Interviewer: What surface does this nanobody cover on its target, an EthD domain-containing protein from Actinomycetes?

Designer: It lies across a long loop, neighbouring helices and the edge of a strand, a mixture of hydrophobic and charged residues. Nothing here is measured in a lab: the structures are computed, and each effect is judged from a prediction of the interface.

Interviewer: The target sequence is: MAKGILLVESHPSSPERDAEFNEWYETVHMPEVLALDGFVSARRFRPVRPGEPYVAVYDIEADDVTAAAKGVFAAAKSGGFNMSDSMQFDPPPAMRILELTAEQSAP

The starting nanobody is: QVQLVESGGGLVQAGDSLRLSCAASGRTESAEMLGWFRQAPGKERERVASIVVKTDRTDYADSVKGRFTISRDNAKRTLYLQMNTLKPEDTAVYYCAAFVDFSALYWGQGTQVTVSS

Predicted complex (target, then binder):
């Protein structure tokens, strides 16, 4: 079993819709992604600097991390997500799939 | 693998109506959101209207609320923008767009709308 992440950067469609975007993301979207095979937990981060995106980090544990992460695209094709136009789609969310290669803890 | 072709643009006078069409082909069945955008000379492209495919929920830029209506015909794979009470400030190239497979944004080539006073 391998570990990795799906990292997603996204913006609200406008500053006025920031609260709507965060509520939808955290109460609707994140639970739907976490229901996919191999997704085990998630954390979400508010940008510190103006203009930067929100970041969601989904932890994945699977024999094939890339295949598990790509399950999000298969779910989208089958209509598995309740999307919201409070999320900006021009530009679209940026996604990266990353495998864990090292892990350390502070003493 | 999504192609979008806009039509219906042209030169009209202030107060006129115009209906834009966007014909979609390819893998448009998995689109999550569809939209109309516009770009006036010297300005950034802005969202005009959007529709969430699963629910048909629509949203509009404040500048067009009450005048423009987005709609679609699934059987014809066509997105529409009905533009009523046109103003000179609506002059722009209008683009349709499709957000597909949770990751990809596809654009048409655009259609020019010019509103004279």
């Amino acid at each position: 079993m391998a570990k990795g992440i799906l990292l997603v950067e996204s913006h609200p469609s406008s500053p006025e819709r920031d609260a709507e975007f965060n509520e939808w993301y955290e109460t609707v979207h994140m639970p739907e992604v976490l229901a996919l095979d191999g997704f085990v937990s998630a954390r979400r981060f508010r940008p510190v600097r103006p203009g930067e995106p929100y970041v969601a980090v989904y932890d994945i544990e699977a024999d094939d991390v890339t295949a598990a992460a790509k399950g999000v695209f298969a779910a989208a094709k089958s209509g598995g997500f309740n999307m919201s136009d409070s999320m900006q789609f021009d530009p679209p969310p940026a996604m990266r799939i990353l495998e864990l290669t090292a892990e350390q803890s502070a003493p | 693998q999504v192609q979008l072709v806009e039509s219906g643009g042209g030169l009209v006078q202030a107060g006129d109506s115009l209906r834009l069409s966007c014909a979609a082909s390819g893998r448009t069945e998995s689109a999550e959101m569809l939209g109309w955008f516009r770009q006036a000379p010297g300005k950034e492209r802005e969202r005009v209207a959007s529709i969430v495919v699963k629910t048909d929920r629509t949203d509009y830029a404040d500048s067009v609320k009450g005048r423009f209506t987005i709609s679609r015909d699934n059987a014809k794979r066509t997105l529409y923008l009905q533009m009523n009470t046109l103003k000179p400030e609506d002059t722009a190239v209008y683009y349709c767009a499709a957000f597909v497979d949770f990751s990809a944004l596809y654009w048409g080539q655009g259609t020019q709308v010019t509103v004279s006073s």

With each chain numbered sequentially, how do they meet?

Designer: The binder's CDR3 lays F99, F102 and L105 against largely hydrophobic surface, with CDR1 alongside. CDR2 supplies polar contacts, and framework R45 forms a salt bridge with target D90. This design is our baseline until a variant beats it.

Interviewer: Is S50Y with D101E an upgrade?

Designer: No, a large predicted downgrade, with no reliable pose. In the baseline, CDR2's S50 hydrogen-bonds to target D85 and touches F89, while CDR3's D101 rests against target K77. Tyrosine may be too bulky for the serine's place, but the longer glutamate could also be responsible.

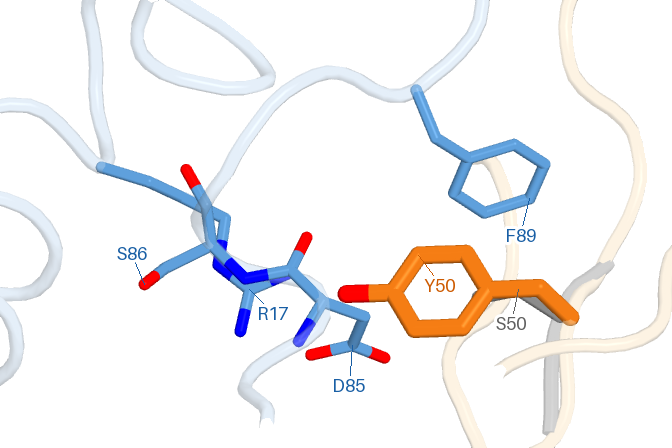
S50Y beside target R17, D85 and F89, with the old side chain gray, the new one orange and target residues blue. Only one of the repeated predictions is pictured each time, with dashes for its possible hydrogen bonds; a bond that most other predictions lack is treated as absent in the text.

Interviewer: Classify M33N with K54W as affinity-enhancing, affinity-reducing or neutral.

Designer: Strongly affinity-reducing, by prediction, and the binder cannot be placed with confidence. CDR1's M33 lies against target D85 and F89, and CDR2's K54 hydrogen-bonds to target N82 and the G79 backbone. Asparagine offers less hydrophobic surface and tryptophan lacks lysine's flexible amine, so either could matter.

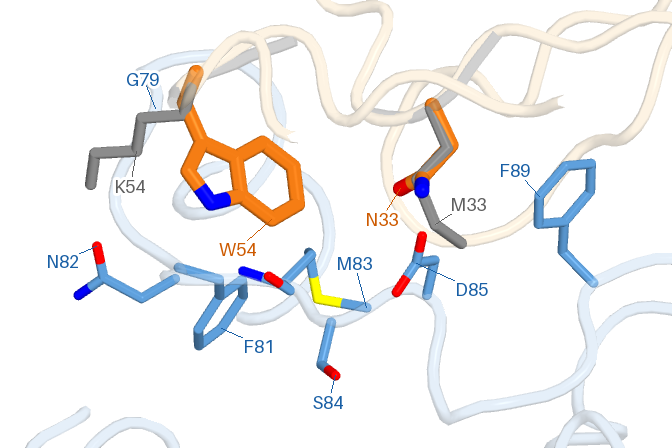
M33N and K54W near target G79, N82, D85 and F89.

Interviewer: Briefly: S30N with F99K, and binding?

Designer: Predicted to impair it badly, leaving no dependable pose. S30 in CDR1 touches target K77, while F99 spreads over target M87, F89, P92 and P93. A charge on that hydrophobic patch is the likelier problem, though the pair doesn't isolate it.

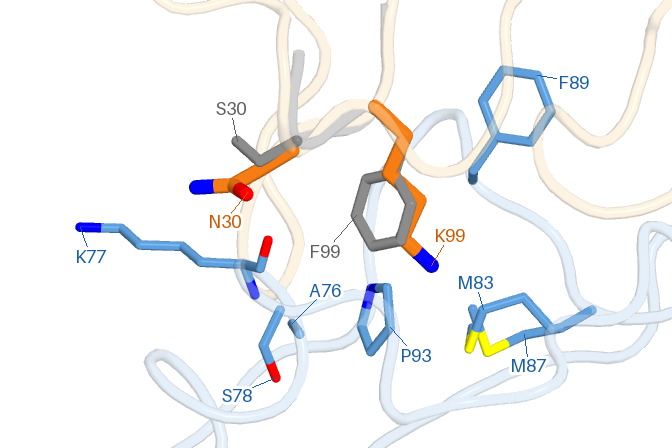
S30N and F99K near target K77, M87, F89 and P93.

Interviewer: Does L105W count as an upgrade?

Designer: No, a steep predicted downgrade, without a trustworthy pose. The binder's L105 nestles against target F89, D90 and P92. Tryptophan is also hydrophobic, so I infer that its size or shape fits poorly.

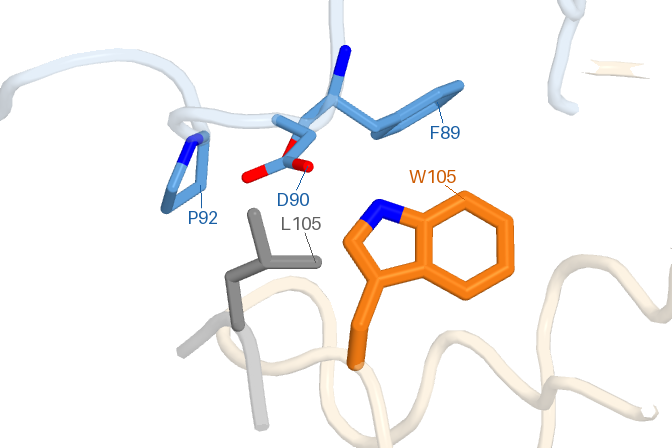
L105W beside target F89, D90 and P92.

Interviewer: How would you classify D59Q with S103D?

Designer: As markedly affinity-reducing in the prediction, which settles on no pose. CDR2's D59 forms a salt bridge with target R17, despite sitting near the similarly charged D85, and CDR3's S103 touches target F73. Glutamine gives up that pairing and aspartate brings charge toward an aromatic ring. Either might be costly.

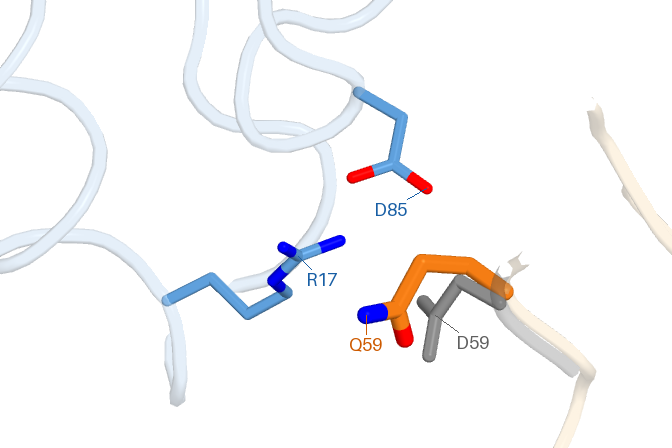
D59Q near target R17 and D85.

Interviewer: In short, L34G with V52G and binding?

Designer: Expected to impair it severely, with placement uncertain. CDR1's L34 only grazes target F89, while CDR2's V52 sits against target D85. Glycines remove side-chain packing and loosen the backbone, so the cause may lie partly within the nanobody.

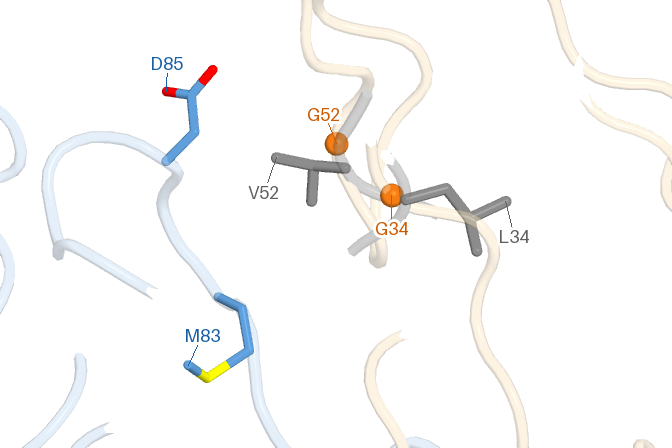
L34G and V52G, with target M83 and D85.

Interviewer: Is D101L an upgrade?

Designer: Yes, a large predicted upgrade, and it becomes the baseline. Where aspartate lay against target K77, leucine meets target F81 and M83. The binder's F102 also gains F73 and loses M83, while S103 leaves F73. Removing a charge beside these hydrophobic residues plausibly helps, as may the new packing.

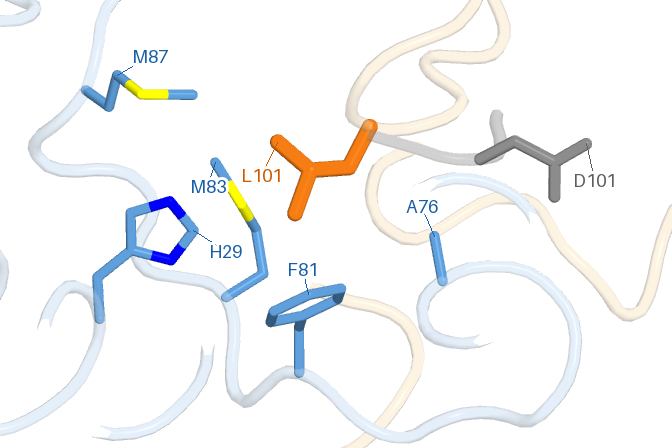
D101L near target A76, F81 and M83.

Interviewer: Is L101V with L105K affinity-enhancing, affinity-reducing or neutral?

Designer: Heavily affinity-reducing, as modelled, and no credible pose emerges. Valine shortens the side chain reaching target F81 and M83, and lysine replaces the leucine against F89, D90 and P92. It might pair with D90, but evidently the combination gains nothing overall.

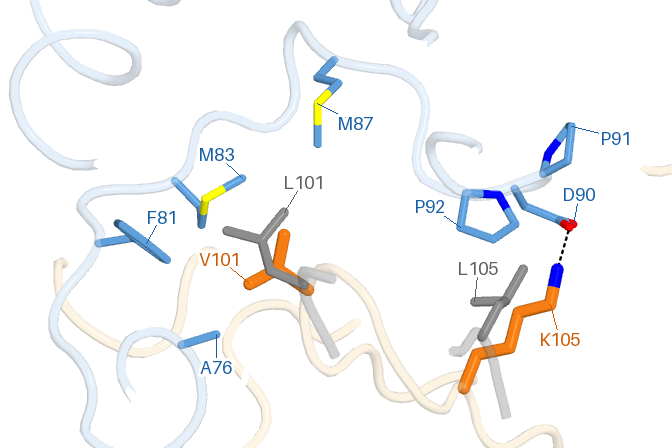
L101V and L105K near target F81, M83, D90 and P92.

Interviewer: Briefly: R27I with F102R, and binding?

Designer: Predicted to impair it greatly, with no reliable placement. Isoleucine removes a possible repulsion between CDR1's R27 and target K77. However, F102 occupies a pocket of target H29, V72, F73, F81 and M95. I suspect burying arginine there, though it isn't tried alone.

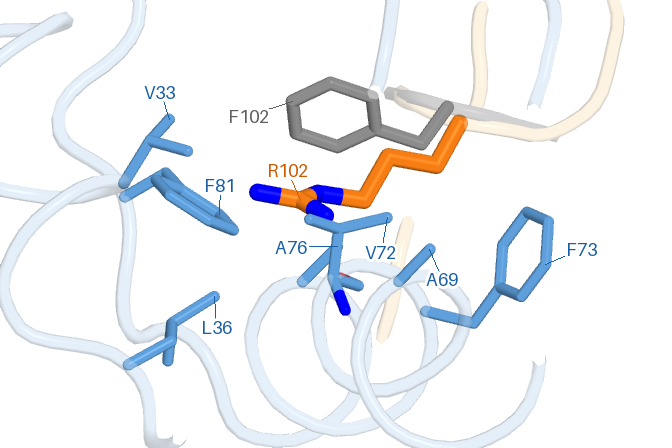
F102R among target V72, F73, A76 and F81.

Interviewer: Would E32L be an upgrade?

Designer: No, a large predicted downgrade. CDR1's E32 touches target M83. Leucine keeps that contact and adds A76, while the binder's K54 gains a hydrogen bond to N82. These contacts look favorable and don't explain the drop.

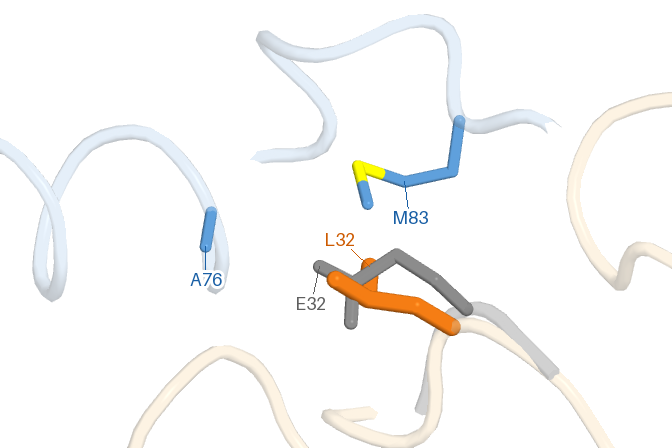
E32L beside target A76 and M83.

Interviewer: Which class fits R57H with L105R?

Designer: Sharply affinity-reducing, by prediction, with the pose unresolved. In this baseline, CDR2's R57 hardly reaches target D85, whereas L105 lies against target F89, D90 and P92. Swapping that leucine for a long, charged side chain seems the likelier cause, but histidine may contribute.

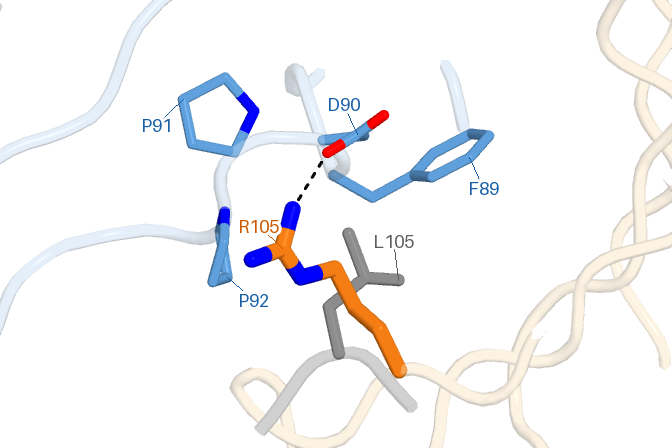
L105R near target F89, D90 and P92.

Interviewer: L101I with L105F and binding?

Designer: Expected to impair it greatly. Position 101 keeps target M83 but loses F81, and position 105 keeps F89 and D90 but loses P92. Both remain hydrophobic, which suggests that shape matters, though I can't divide the blame.

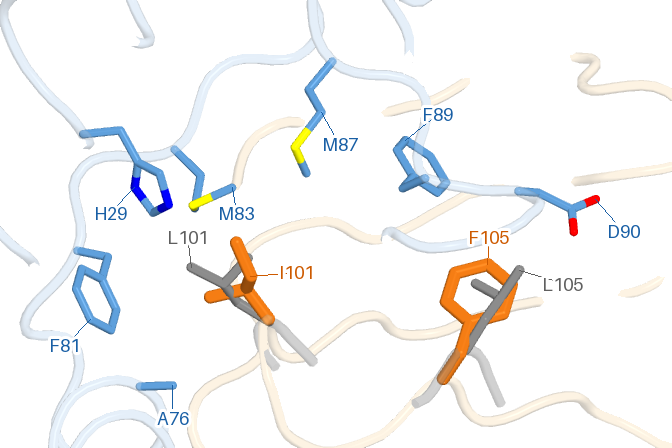
L101I and L105F near target F81, M83, F89 and D90.

Interviewer: Is S50Y paired with L105F an upgrade?

Designer: No, a major predicted downgrade, lacking a convincing pose. The binder's S50 and L105 both touch target F89, so larger rings may crowd it. Each substitution has now appeared in another unfavorable pair, but neither alone.

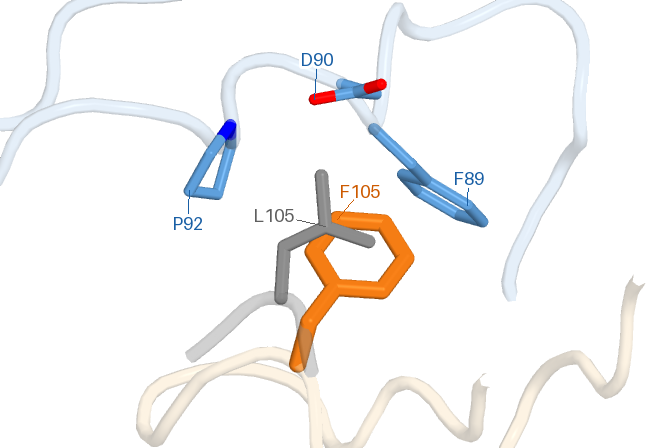
L105F beside target F89, D90 and P92.

Interviewer: Classify M33D with F99V.

Designer: Strongly affinity-reducing in the prediction, which cannot place the binder reliably. M33 lies against target M83, D85 and F89, so aspartate would bring like charges together. Valine would probably cover less of F99's patch, spanning target M83, M87, F89, P92 and P93. Either could account for it.

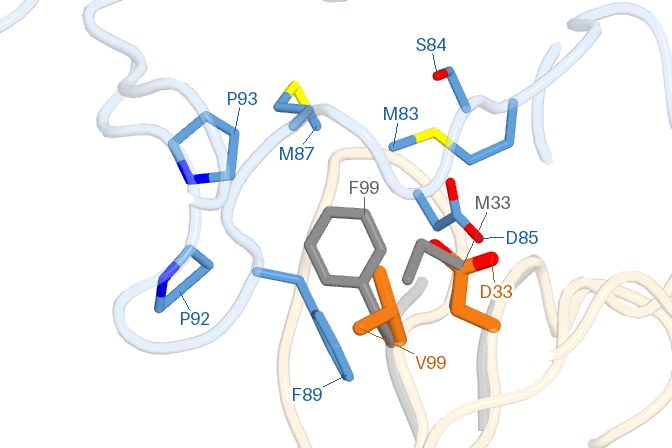
M33D and F99V near target M83, D85, M87, F89 and P93.

Interviewer: Briefly: R57K and binding?

Designer: No appreciable predicted effect, so the baseline stays. The binder's arginine only brushes target D85. Lysine forms a salt bridge with it but also approaches the positive target R17, and the attraction and repulsion may cancel.

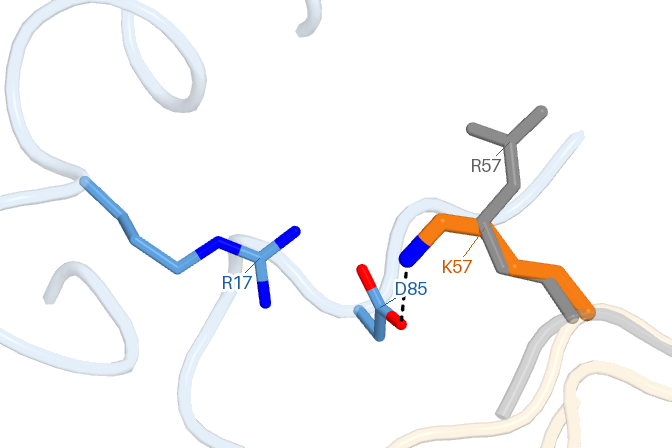
R57K near target R17 and D85.

Interviewer: Is E32L together with V52I an upgrade?

Designer: Yes, a predicted upgrade, and both substitutions enter the baseline. L32 again adds target A76 to M83, and position 52 shifts from target D85 to M83 and S84. Elsewhere, the binder's K54 bonds to N82, D59 touches D85, L101 trades F81 for F73, and F37 and S50 leave F89.

Since E32L alone fares much worse, V52I makes the difference in this setting, perhaps by helping to enclose M83. Its effect without L32 is unknown.

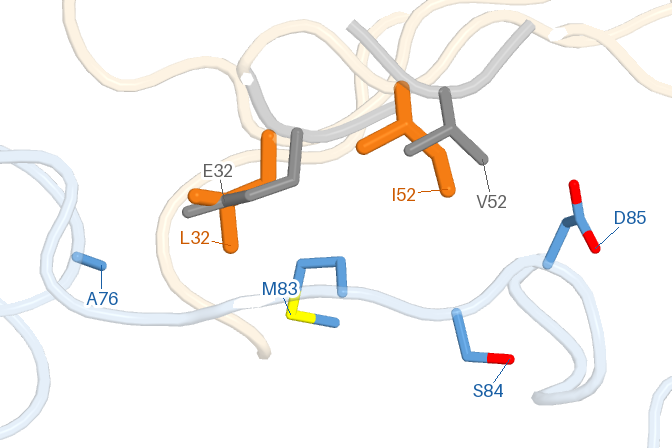
E32L and V52I near target A76, M83, S84 and D85.

Interviewer: How do you classify L101S with F102L?

Designer: Affinity-enhancing, by prediction, and both are carried forward. L101 lay against target F73, whereas serine only skims F73 and A76. L102 keeps the phenylalanine's contacts with target H29, V72, F81, M83 and M95. The binder's S103 gains M95, while M33 loses D85, I52 loses S84 and K54 loses its bond to N82.

The smaller pair may let CDR3 settle better, though neither earns credit alone. It also suggests that the earlier gain at 101 owed more to removing the charge than to leucine's bulk.

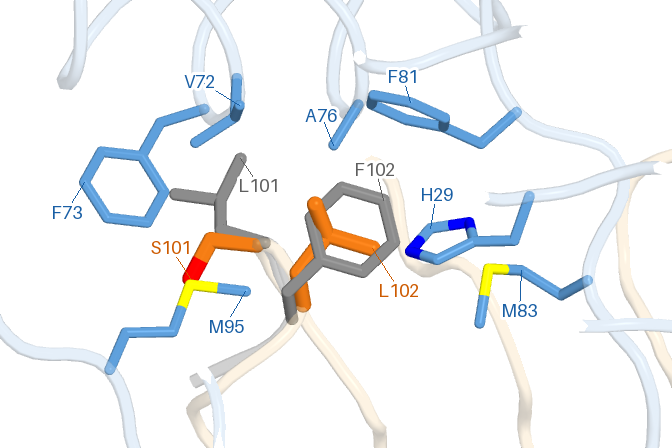
L101S and F102L among target H29, V72, F73, F81, M83 and M95.

Interviewer: Briefly: F99Y with L102I, and binding?

Designer: Predicted to impair it, so the baseline holds. Tyrosine retains target M87, F89, P92 and P93. Isoleucine keeps F81 and M95 but loses H29, V72 and M83, while the binder's K54 regains its bond to N82. Branching nearer the backbone may fill the pocket less well, although tyrosine's hydroxyl could also cost something.

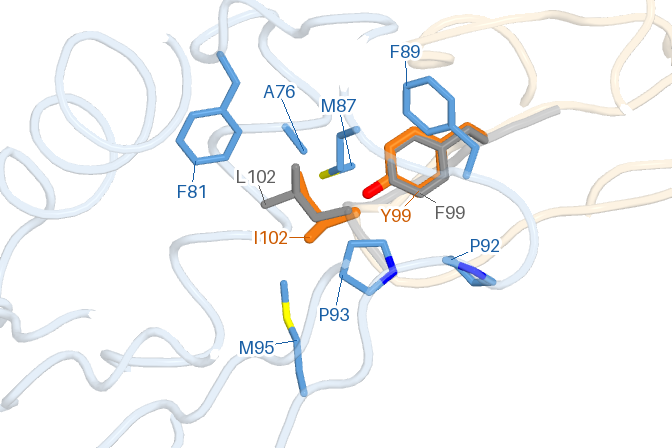
F99Y and L102I near target F81, M87, F89, P92 and M95.

Interviewer: Which design comes out best overall?

Designer: The one carrying E32L, V52I, D101S and F102L. Its predicted interface is confident and far better than the start's.

Its sequence is: QVQLVESGGGLVQAGDSLRLSCAASGRTESALMLGWFRQAPGKERERVASIIVKTDRTDYADSVKGRFTISRDNAKRTLYLQMNTLKPEDTAVYYCAAFVSLSALYWGQGTQVTVSS

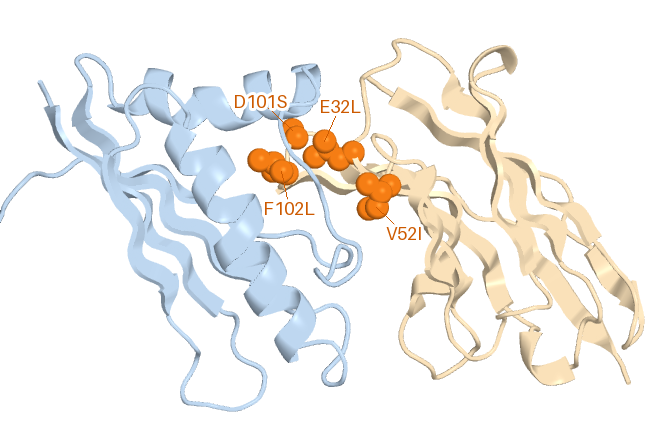
The whole final complex, with the target pale blue, the binder pale orange and side chains that differ from the start as orange spheres.

Interviewer: What does this target want from a binder?

Designer: The predictions favor well-fitted hydrophobic side chains in CDR3. That means phenylalanine at 99 over target M87, F89, P92 and P93, leucine at 102 in the pocket of H29, V72, F81, M83 and M95, and leucine at 105 against D90 and P92. Position 101 does best uncharged, and can be small when paired with L102. Leucine at 32 is favored alongside isoleucine at 52, both meeting target M83, with the binder's M33 kept against F89.

Around this core, the best design retains salt bridges from R45 to target D90, R57 to D85 and D59 to R17, and K54's hydrogen bond to the G79 backbone. Lysine serves about equally at 57.

The predictions argue against tryptophan at 105 and E32L on its own. Less certainly, because these come in pairs, they disfavor charges at 33, 99, 102, 103 and 105, tyrosine at 50, phenylalanine at 105, isoleucine at 102 and glycines at 34 and 52.